User: In the predicted site on RNA polymerase subunit sigma-54 from Rhodospirillales, one phenylalanine sits among several arginines. What does a binder need there? Here are the sequences I have.
Target: MTINLQFTCRDFPPPILAEDRIRERVERLERLYPRMISLYVVAEQVQRRHHKGTLYVFRLDASMPGKEIAVNRGHADKHAHEDFFVAMRDSFNALERSLKTFTEKQARDVKTRAARPQSAKGIIPL
Starting binder: SEEAREAKRIYEELDPEFRRAMAEAGMPSNNIAEIVDFAARNFGKEKAMKYLEAFEIVKDDLERQ

The two are predicted to dock like this:
């Protein structure tokens, strides 16, 4: 693992396998997005309004060259997020979707800029 | 109930020795993190990881229903 990974559970101890499982997910991200520089992972517990259980909310902040991509998987009111590992899985899946969208848009923007240097303003509505 | 079905499916993945250990500790649970932590503390990380993988599959299957 070559990126700078920081993982914090705010005000509660992480499950014993949390770091092992996060490392597995991060190694997958590195293979898919080798330009990723760093990843911040923060897990919090929140009390839901309509349930007695505690939800786990993950905040992920990935640094790419020239861009930061943030995922906040909170407040879905999803019963399954009473489980730490389910919440973590869903947050990493969301990050992967965001990274895919970002890299695909970046590829389109490079092609569009090469075809239309600086005269493209207003081209579509005309 | 859906919670009862989930609890049953999780319970079915546990071996009898592990079930007995949880019962003796007064710690019945259907929460994956709690079960896996108990497994790691009492039976080692290798067993805990196997349970975690099995339970993630169970949770994924139930979400698709």

Advisor: That phenylalanine is the target's Phe85, and the arginines near it include Arg21 and Arg89. In the starting model, the binder's second helix lies along the target's Ile16 and Phe85, while its third helix faces the arginines. Structures and verdicts alike are computed from a modelled interface, and nothing here has been measured. Each mutant is compared with the best design so far.

User: Start on helix 1. What does E3K do, turning an acid into a base?

Advisor: The calculation disfavors it. Glu3 only grazes the target's His79, and Lys3 makes no lasting contact at all. So small a loss doesn't really explain the result. The starting design stays the best so far.

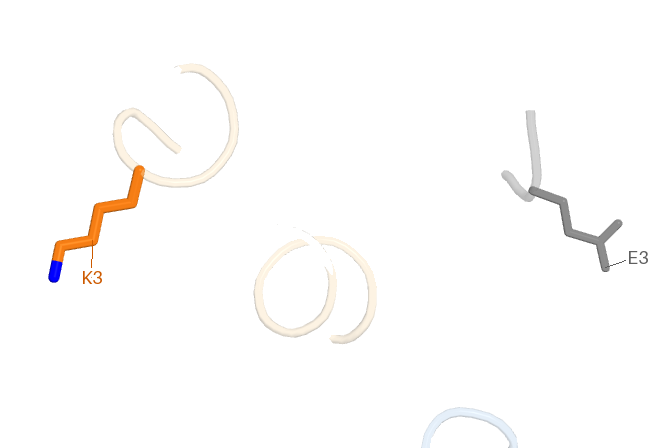
E3K, with the old side chain in gray and the new one in orange; target residues would be blue, but none is close enough to be drawn. Only one of the repeated predictions is pictured each time, with dashes for its possible hydrogen bonds; the description keeps to bonds found in a majority of the models.

User: Next is a triple mutant, P16R + N31K + K59L, with swaps in helix 1, the loop before helix 2, and helix 3.

Advisor: It is strongly favored by the calculation and becomes the best design so far. Arg16 touches nothing on the target, as Pro16 did before it. Asn31 gives up a hydrogen bond to the backbone of the target's Glu82, and Lys31 sits loosely by Glu82 and Asp83, where its positive charge should suit two acids. Residue 59 moves from Val86 to Arg89, where leucine, unlike lysine, brings no like charge. Elsewhere, the binder's Ala33 gains a backbone hydrogen bond to Asp83, and Phe55 now rests on Val86. The three swaps came together, so none can claim the gain.

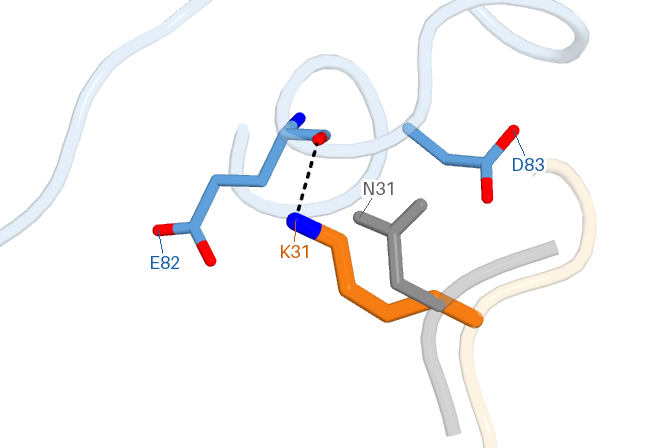
N31K beside the target's Glu82 and Asp83.

User: What about A40I + M49Q + E63K, which puts a bigger side chain on helix 2 and two polar ones on helix 3?

Advisor: This one is predicted to be severely damaging, and it is dropped. Ile40 does add contact with the target's Leu17 to the existing one with Ile16. Gln49, however, keeps only Leu17 and a hydrogen bond to Asp20, where Met49 also covered Arg21 and Glu24. Lys63 trades a salt bridge with Arg89 for one with Asp90, leaving its own charge close to Arg89. That repulsion may contribute, but the swaps aren't separated.

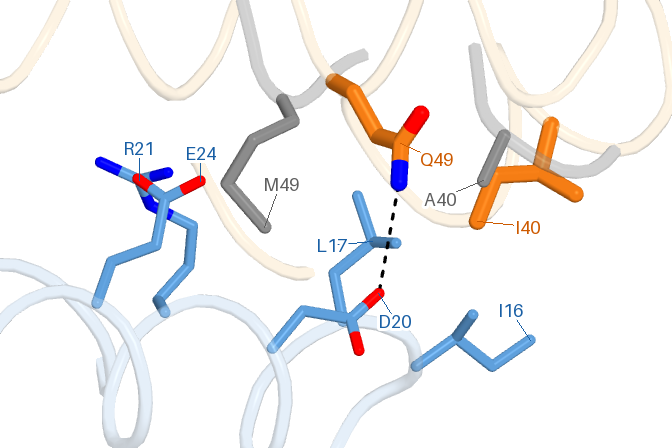
M49Q and A40I near the target's Ile16, Leu17, Asp20, Arg21 and Glu24.

User: And K31D + L52I + E63R?

Advisor: Strongly disfavored, so nothing is carried forward. Asp31 places a negative charge near the target's Asp83, and Arg63 places a positive one near Arg89, although it also pairs with Asp90. Ile52 still covers Arg21 and Phe85 and adds Leu17, so lost contact at that position doesn't account for the drop. Like charges at the other two positions are a plausible cause, though not an isolated one.

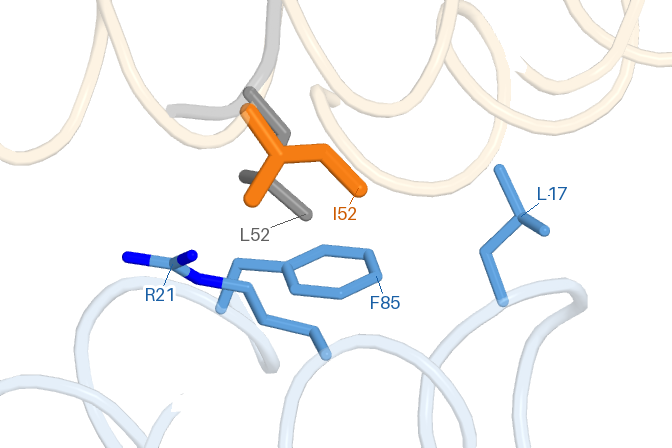
L52I near the target's Leu17, Arg21 and Phe85.

User: Try a single swap on helix 3: F55M, which removes an aromatic ring.

Advisor: F55M is predicted to be tolerated, with essentially no change, and the best design so far stands. Phe55 rests on the target's Val86, while Met55 makes no lasting contact. Ile32 picks up Phe85 in the same model, which may make up for the loss.

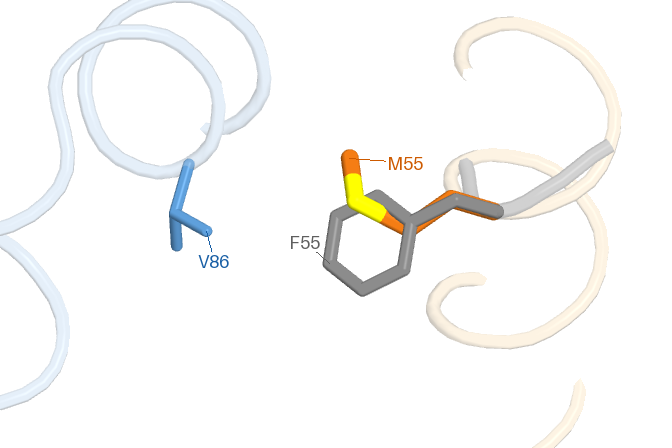
F55M near the target's Val86.

User: How does K31S + L52Y + D60E fare?

Advisor: Very badly: the calculation disfavors it by a wide margin, and the mutant is set aside. No reliable arrangement of the complex emerges, so its new contacts can't be read. What was at stake is clearer. Leu52 covers the target's Arg21 and Phe85, and Asp60 has a salt bridge with Arg89 and a hydrogen bond to Asn93. Tyrosine may be too bulky for leucine's place, but the model can't confirm that.

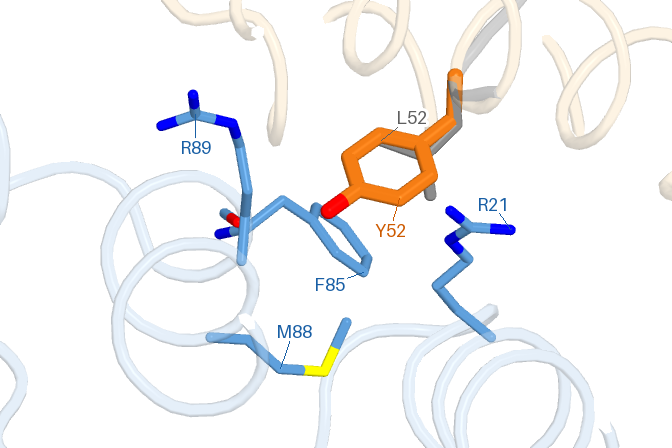
L52Y laid onto the earlier design's pose, near the target's Arg21, Phe85, Met88 and Arg89.

User: Now E56K alone, a charge reversal in the middle of helix 3.

Advisor: Predicted to be highly damaging, and here a single swap is responsible. Glu56 forms salt bridges with the target's Arg21 and Arg25 and lies against Arg89. Lys56 finds a partner in Glu24 but ends up beside Arg21 with the same charge. The whole pose shifts, and Val36 loses Leu17 and Phe85. An acid most likely matters here because the surroundings are so rich in arginine.

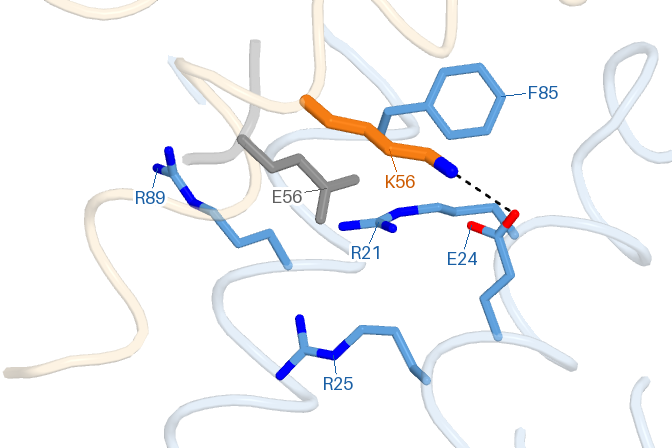
E56K among the target's Arg21, Glu24, Arg25, Phe85 and Arg89.

User: Back to position 55, with F55I?

Advisor: No real change is predicted; the swap is tolerated, and the best design so far is kept. Like Met55, Ile55 loses the contact with the target's Val86. Around it, Asp37 gains a hydrogen bond to the backbone of Ile16, and Ala40 reaches Leu17. With two replacements tolerated, the ring at 55 looks dispensable.

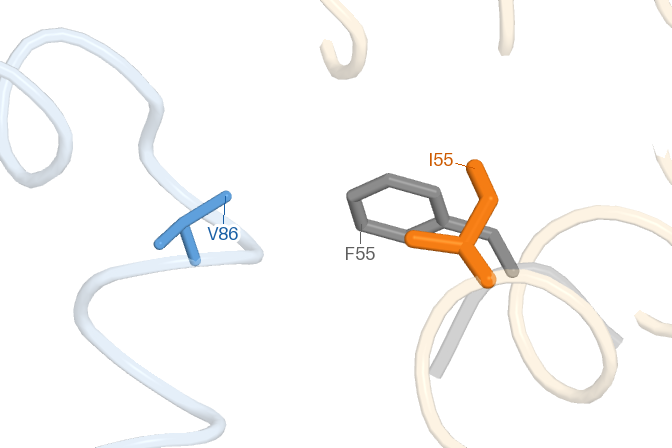
F55I near the target's Val86.

User: What about M27L + E53N, one swap in a loop and one on helix 3?

Advisor: The calculation favors this pair, which becomes the best design so far. Residue 27 touches nothing on the target before or after. Glu53 has a salt bridge with the target's Arg21 but also sits near Glu24, an acid like itself. Asn53 only brushes Arg21. Easing the repulsion from Glu24 may help, but the two swaps are not tested apart.

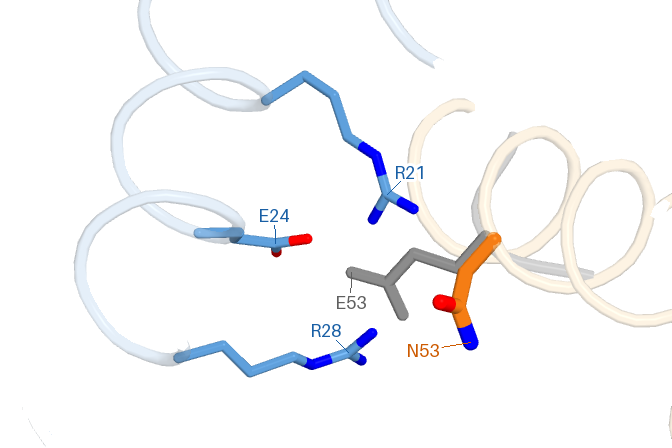
E53N near the target's Arg21, Glu24 and Arg28.

User: Then N53R, putting a positive charge at that same position?

Advisor: Advantageous again, by prediction, and N53R is carried forward on its own merit. Arg53 forms a salt bridge with the target's Glu24, which probably outweighs having Arg21 nearby with the same charge. Ile32 also settles against Asp83 and Phe85. There are costs: Lys45 loses its salt bridge with Asp20, and Asp37 its hydrogen bond to Ile16.

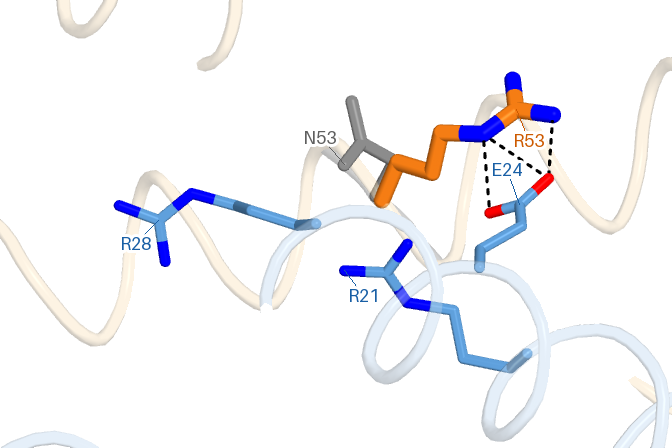
N53R near the target's Arg21, Glu24 and Arg28.

User: Consider D37E + D60E + E63F, two acids lengthened and a third made aromatic.

Advisor: The verdict is strongly unfavorable, and the best design so far is unchanged. Glu37 still rests on the target's Ile16. Glu60, though, reaches nothing, where Asp60 paired with Arg89 and hydrogen-bonded to Asn93. Phe63 gains Val86 but gives up its own salt bridge with Arg89. Losing both acidic partners of that arginine is the likeliest reason.

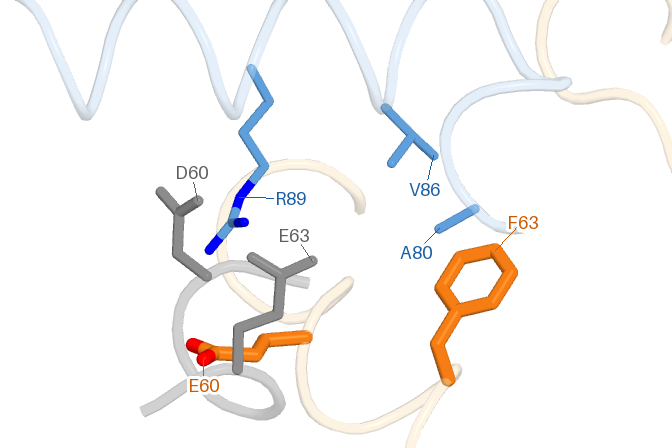
E63F and D60E near the target's Ala80, Val86 and Arg89.

User: Does I32V + E56R do any better, with a trimmed side chain on helix 2 and another reversed charge?

Advisor: No, it is predicted to be severely damaging and goes no further. The model gives no dependable pose, so only the old contacts can be discussed. Ile32 makes a backbone hydrogen bond to the target's Asp83 and covers Phe85, and Glu56 pairs with Arg21 and Arg25. Arginine at 56 would bring like charge to that cluster, a probable cause that fits E56K.

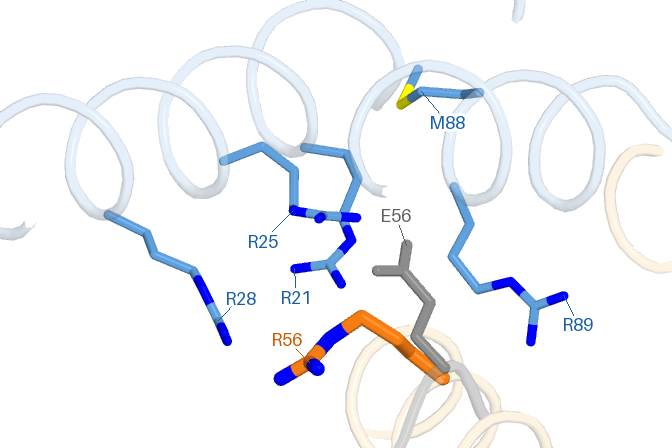
E56R near the target's Arg21, Arg25, Arg28, Met88 and Arg89.

User: K45Q removes a charge near the start of helix 3. What happens?

Advisor: Very little; the swap is tolerated, and the best design so far remains. Lys45 lies on the target's Ile16 and Leu17, and Gln45 keeps only Leu17. Lysine has no salt bridge here to lose, which may be why its charge isn't missed.

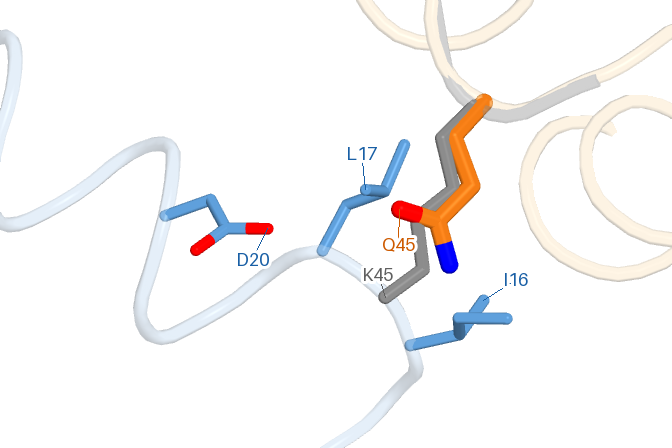
K45Q near the target's Ile16, Leu17 and Asp20.

User: And I32L + L52I + E56A, three swaps to nonpolar side chains?

Advisor: Disfavored, plainly though not drastically, so it isn't kept. Leu32 keeps its backbone hydrogen bond to the target's Asp83 but loses Phe85. Ile52 holds Arg21 and Phe85 and adds Leu17. Ala56 has no charge and merely skims Arg21 and Arg89, so the missing salt bridges are the most obvious loss, without being proven the cause.

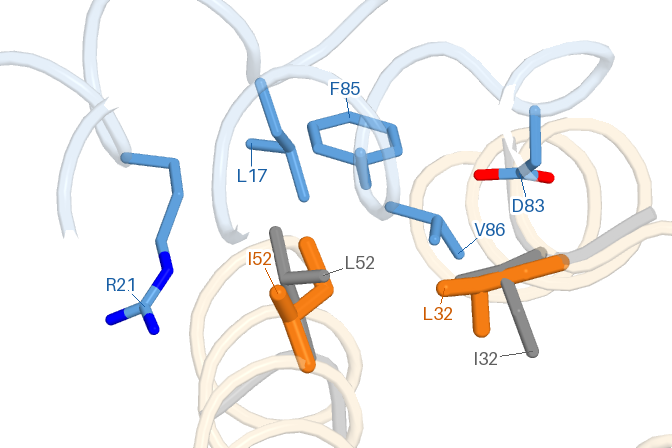
I32L and L52I near the target's Leu17, Arg21, Asp83, Phe85 and Val86.

User: What if acids replace nonpolar residues, as in A21D + M49E + L52E?

Advisor: This mutant is strongly disfavored and discarded. Again no trustworthy pose comes out. Ala21 had no target contact, but Met49 spans the target's Leu17, Asp20, Arg21 and Glu24, and Leu52 covers Arg21 and Phe85. Charged side chains probably suit those partly nonpolar surroundings poorly.

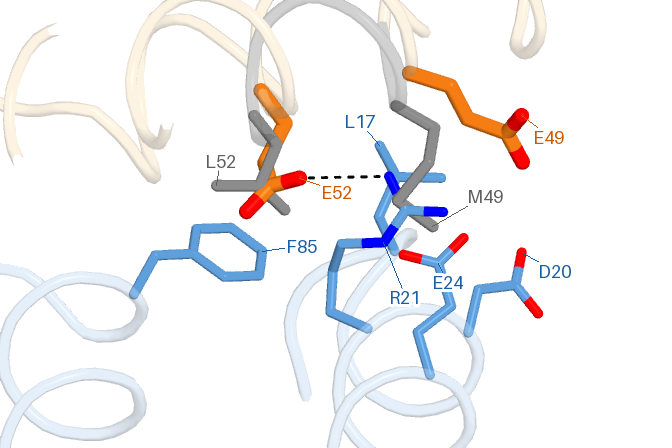
M49E and L52E near the target's Leu17, Asp20, Arg21, Glu24 and Phe85.

User: M49D + E63W keeps an acid at 49 and puts a large aromatic at 63.

Advisor: Far worse than the best design so far, by calculation, which therefore stays. Asp49 is left with faint contact to the target's Leu17 and Arg21. Trp63 hardly meets Arg89 and cannot replace the salt bridge. Glu56 also loses Arg25. Losing methionine's nonpolar bulk and glutamate's charge may both count.

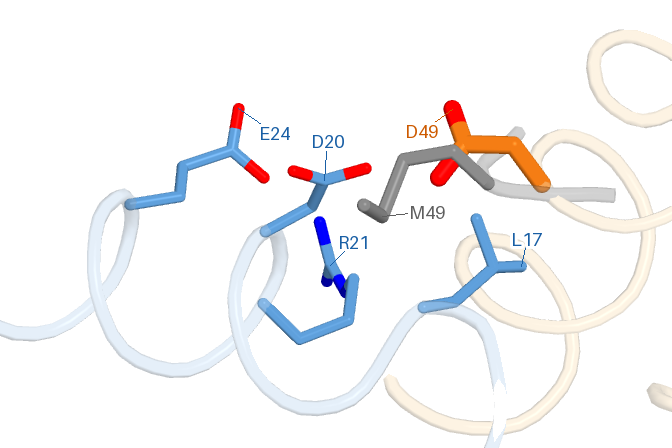
M49D near the target's Leu17, Asp20, Arg21 and Glu24.

User: How about K31N + I32M + E63Q?

Advisor: Tolerated, with no meaningful difference predicted, so the best design so far holds. Asn31 recovers the hydrogen bond to the backbone of the target's Glu82. Met32 keeps its backbone hydrogen bond to Asp83 but leaves Phe85. Gln63 replaces the salt bridge to Arg89 with a hydrogen bond. Polar contact without charge may suffice at 63, at least in this combination.

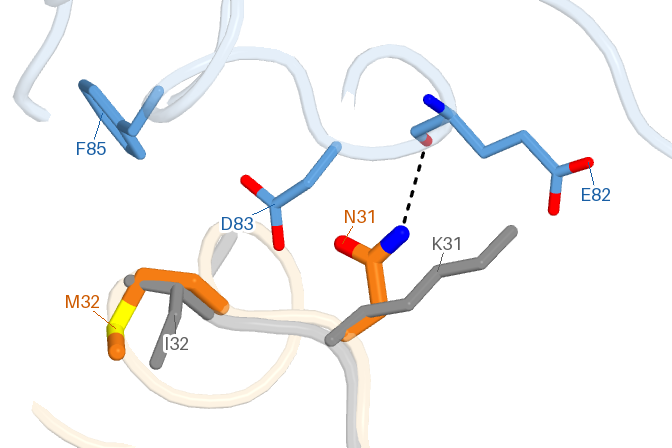
I32M and K31N near the target's Glu82, Asp83 and Phe85.

User: And I32M + F55Y + D60Y?

Advisor: Predicted to be very damaging, and not adopted. Met32 now loses its backbone hydrogen bond to the target's Asp83, as does Ala33. Tyr55 keeps Val86 and adds a hydrogen bond to Asp83, yet Tyr60 scarcely meets Arg89, where Asp60 had a salt bridge. That lost charge is a reasonable suspect, since Met32 appears in a tolerated mutant.

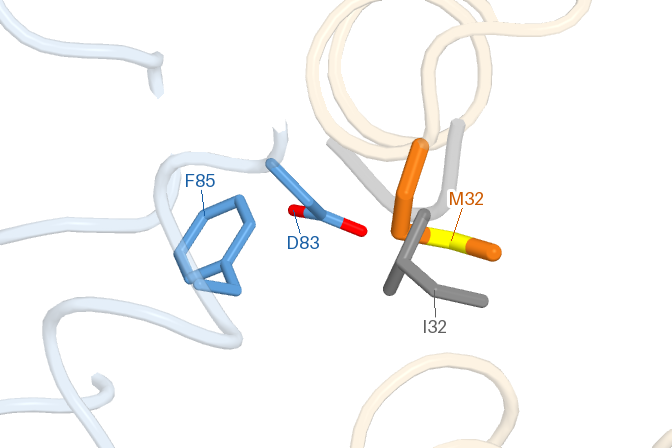
I32M near the target's Asp83 and Phe85.

User: Which sequence is the overall best, then?

Advisor: It is the N53R mutant, which carries P16R + N31K + K59L + M27L + N53R, the last replacing the original Glu53. It is predicted to be far better than the start.
Best design: SEEAREAKRIYEELDREFRRAMAEAGLPSNKIAEIVDFAARNFGKEKAMKYLRAFEIVLDDLERQ

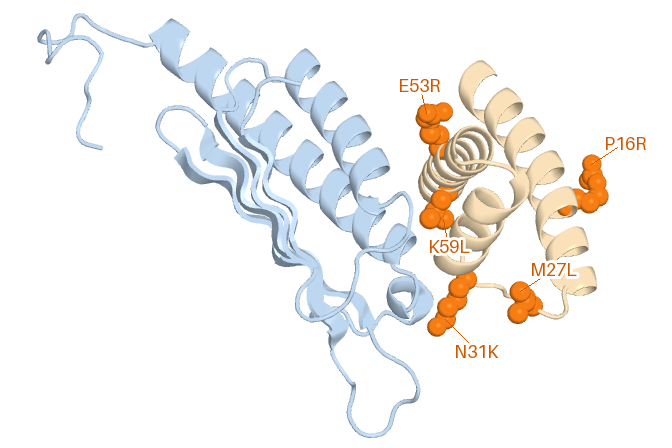
The whole complex, with the target in pale blue, the binder in pale orange, and the side chains that differ from the start as orange spheres.

User: So what does this target want from a binder?

Advisor: The predictions favor acids facing the arginines. Glu56 is the clearest case: lysine alone is strongly disfavored there, and arginine and alanine appear only in losing mutants. Asp60 and position 63 both serve Arg89. Glutamate or tyrosine at 60, and a base or large aromatic at 63, occur only in strongly disfavored combinations, though glutamine at 63 is tolerated in one.

Position 53 is the exception on that helix: near the target's Glu24, arginine is favored over asparagine. Acids don't suit every position facing this site.

The nonpolar contacts come from Ile32, Val36, Met49 and Leu52, which meet Leu17, Phe85 and their neighbors. Polar or charged swaps at 49 and 52 appear only in strongly disfavored mutants, always with other swaps, so avoiding them is sensible rather than proven. Methionine at 32 has mixed results. Positions 45 and 55 are more forgiving: glutamine is tolerated at 45, and methionine or isoleucine at 55.

Avoid placing bases beside Arg21 and Arg89 without a strong acidic partner, and don't judge a swap by one new contact. Several losing mutants gain one while giving up a salt bridge.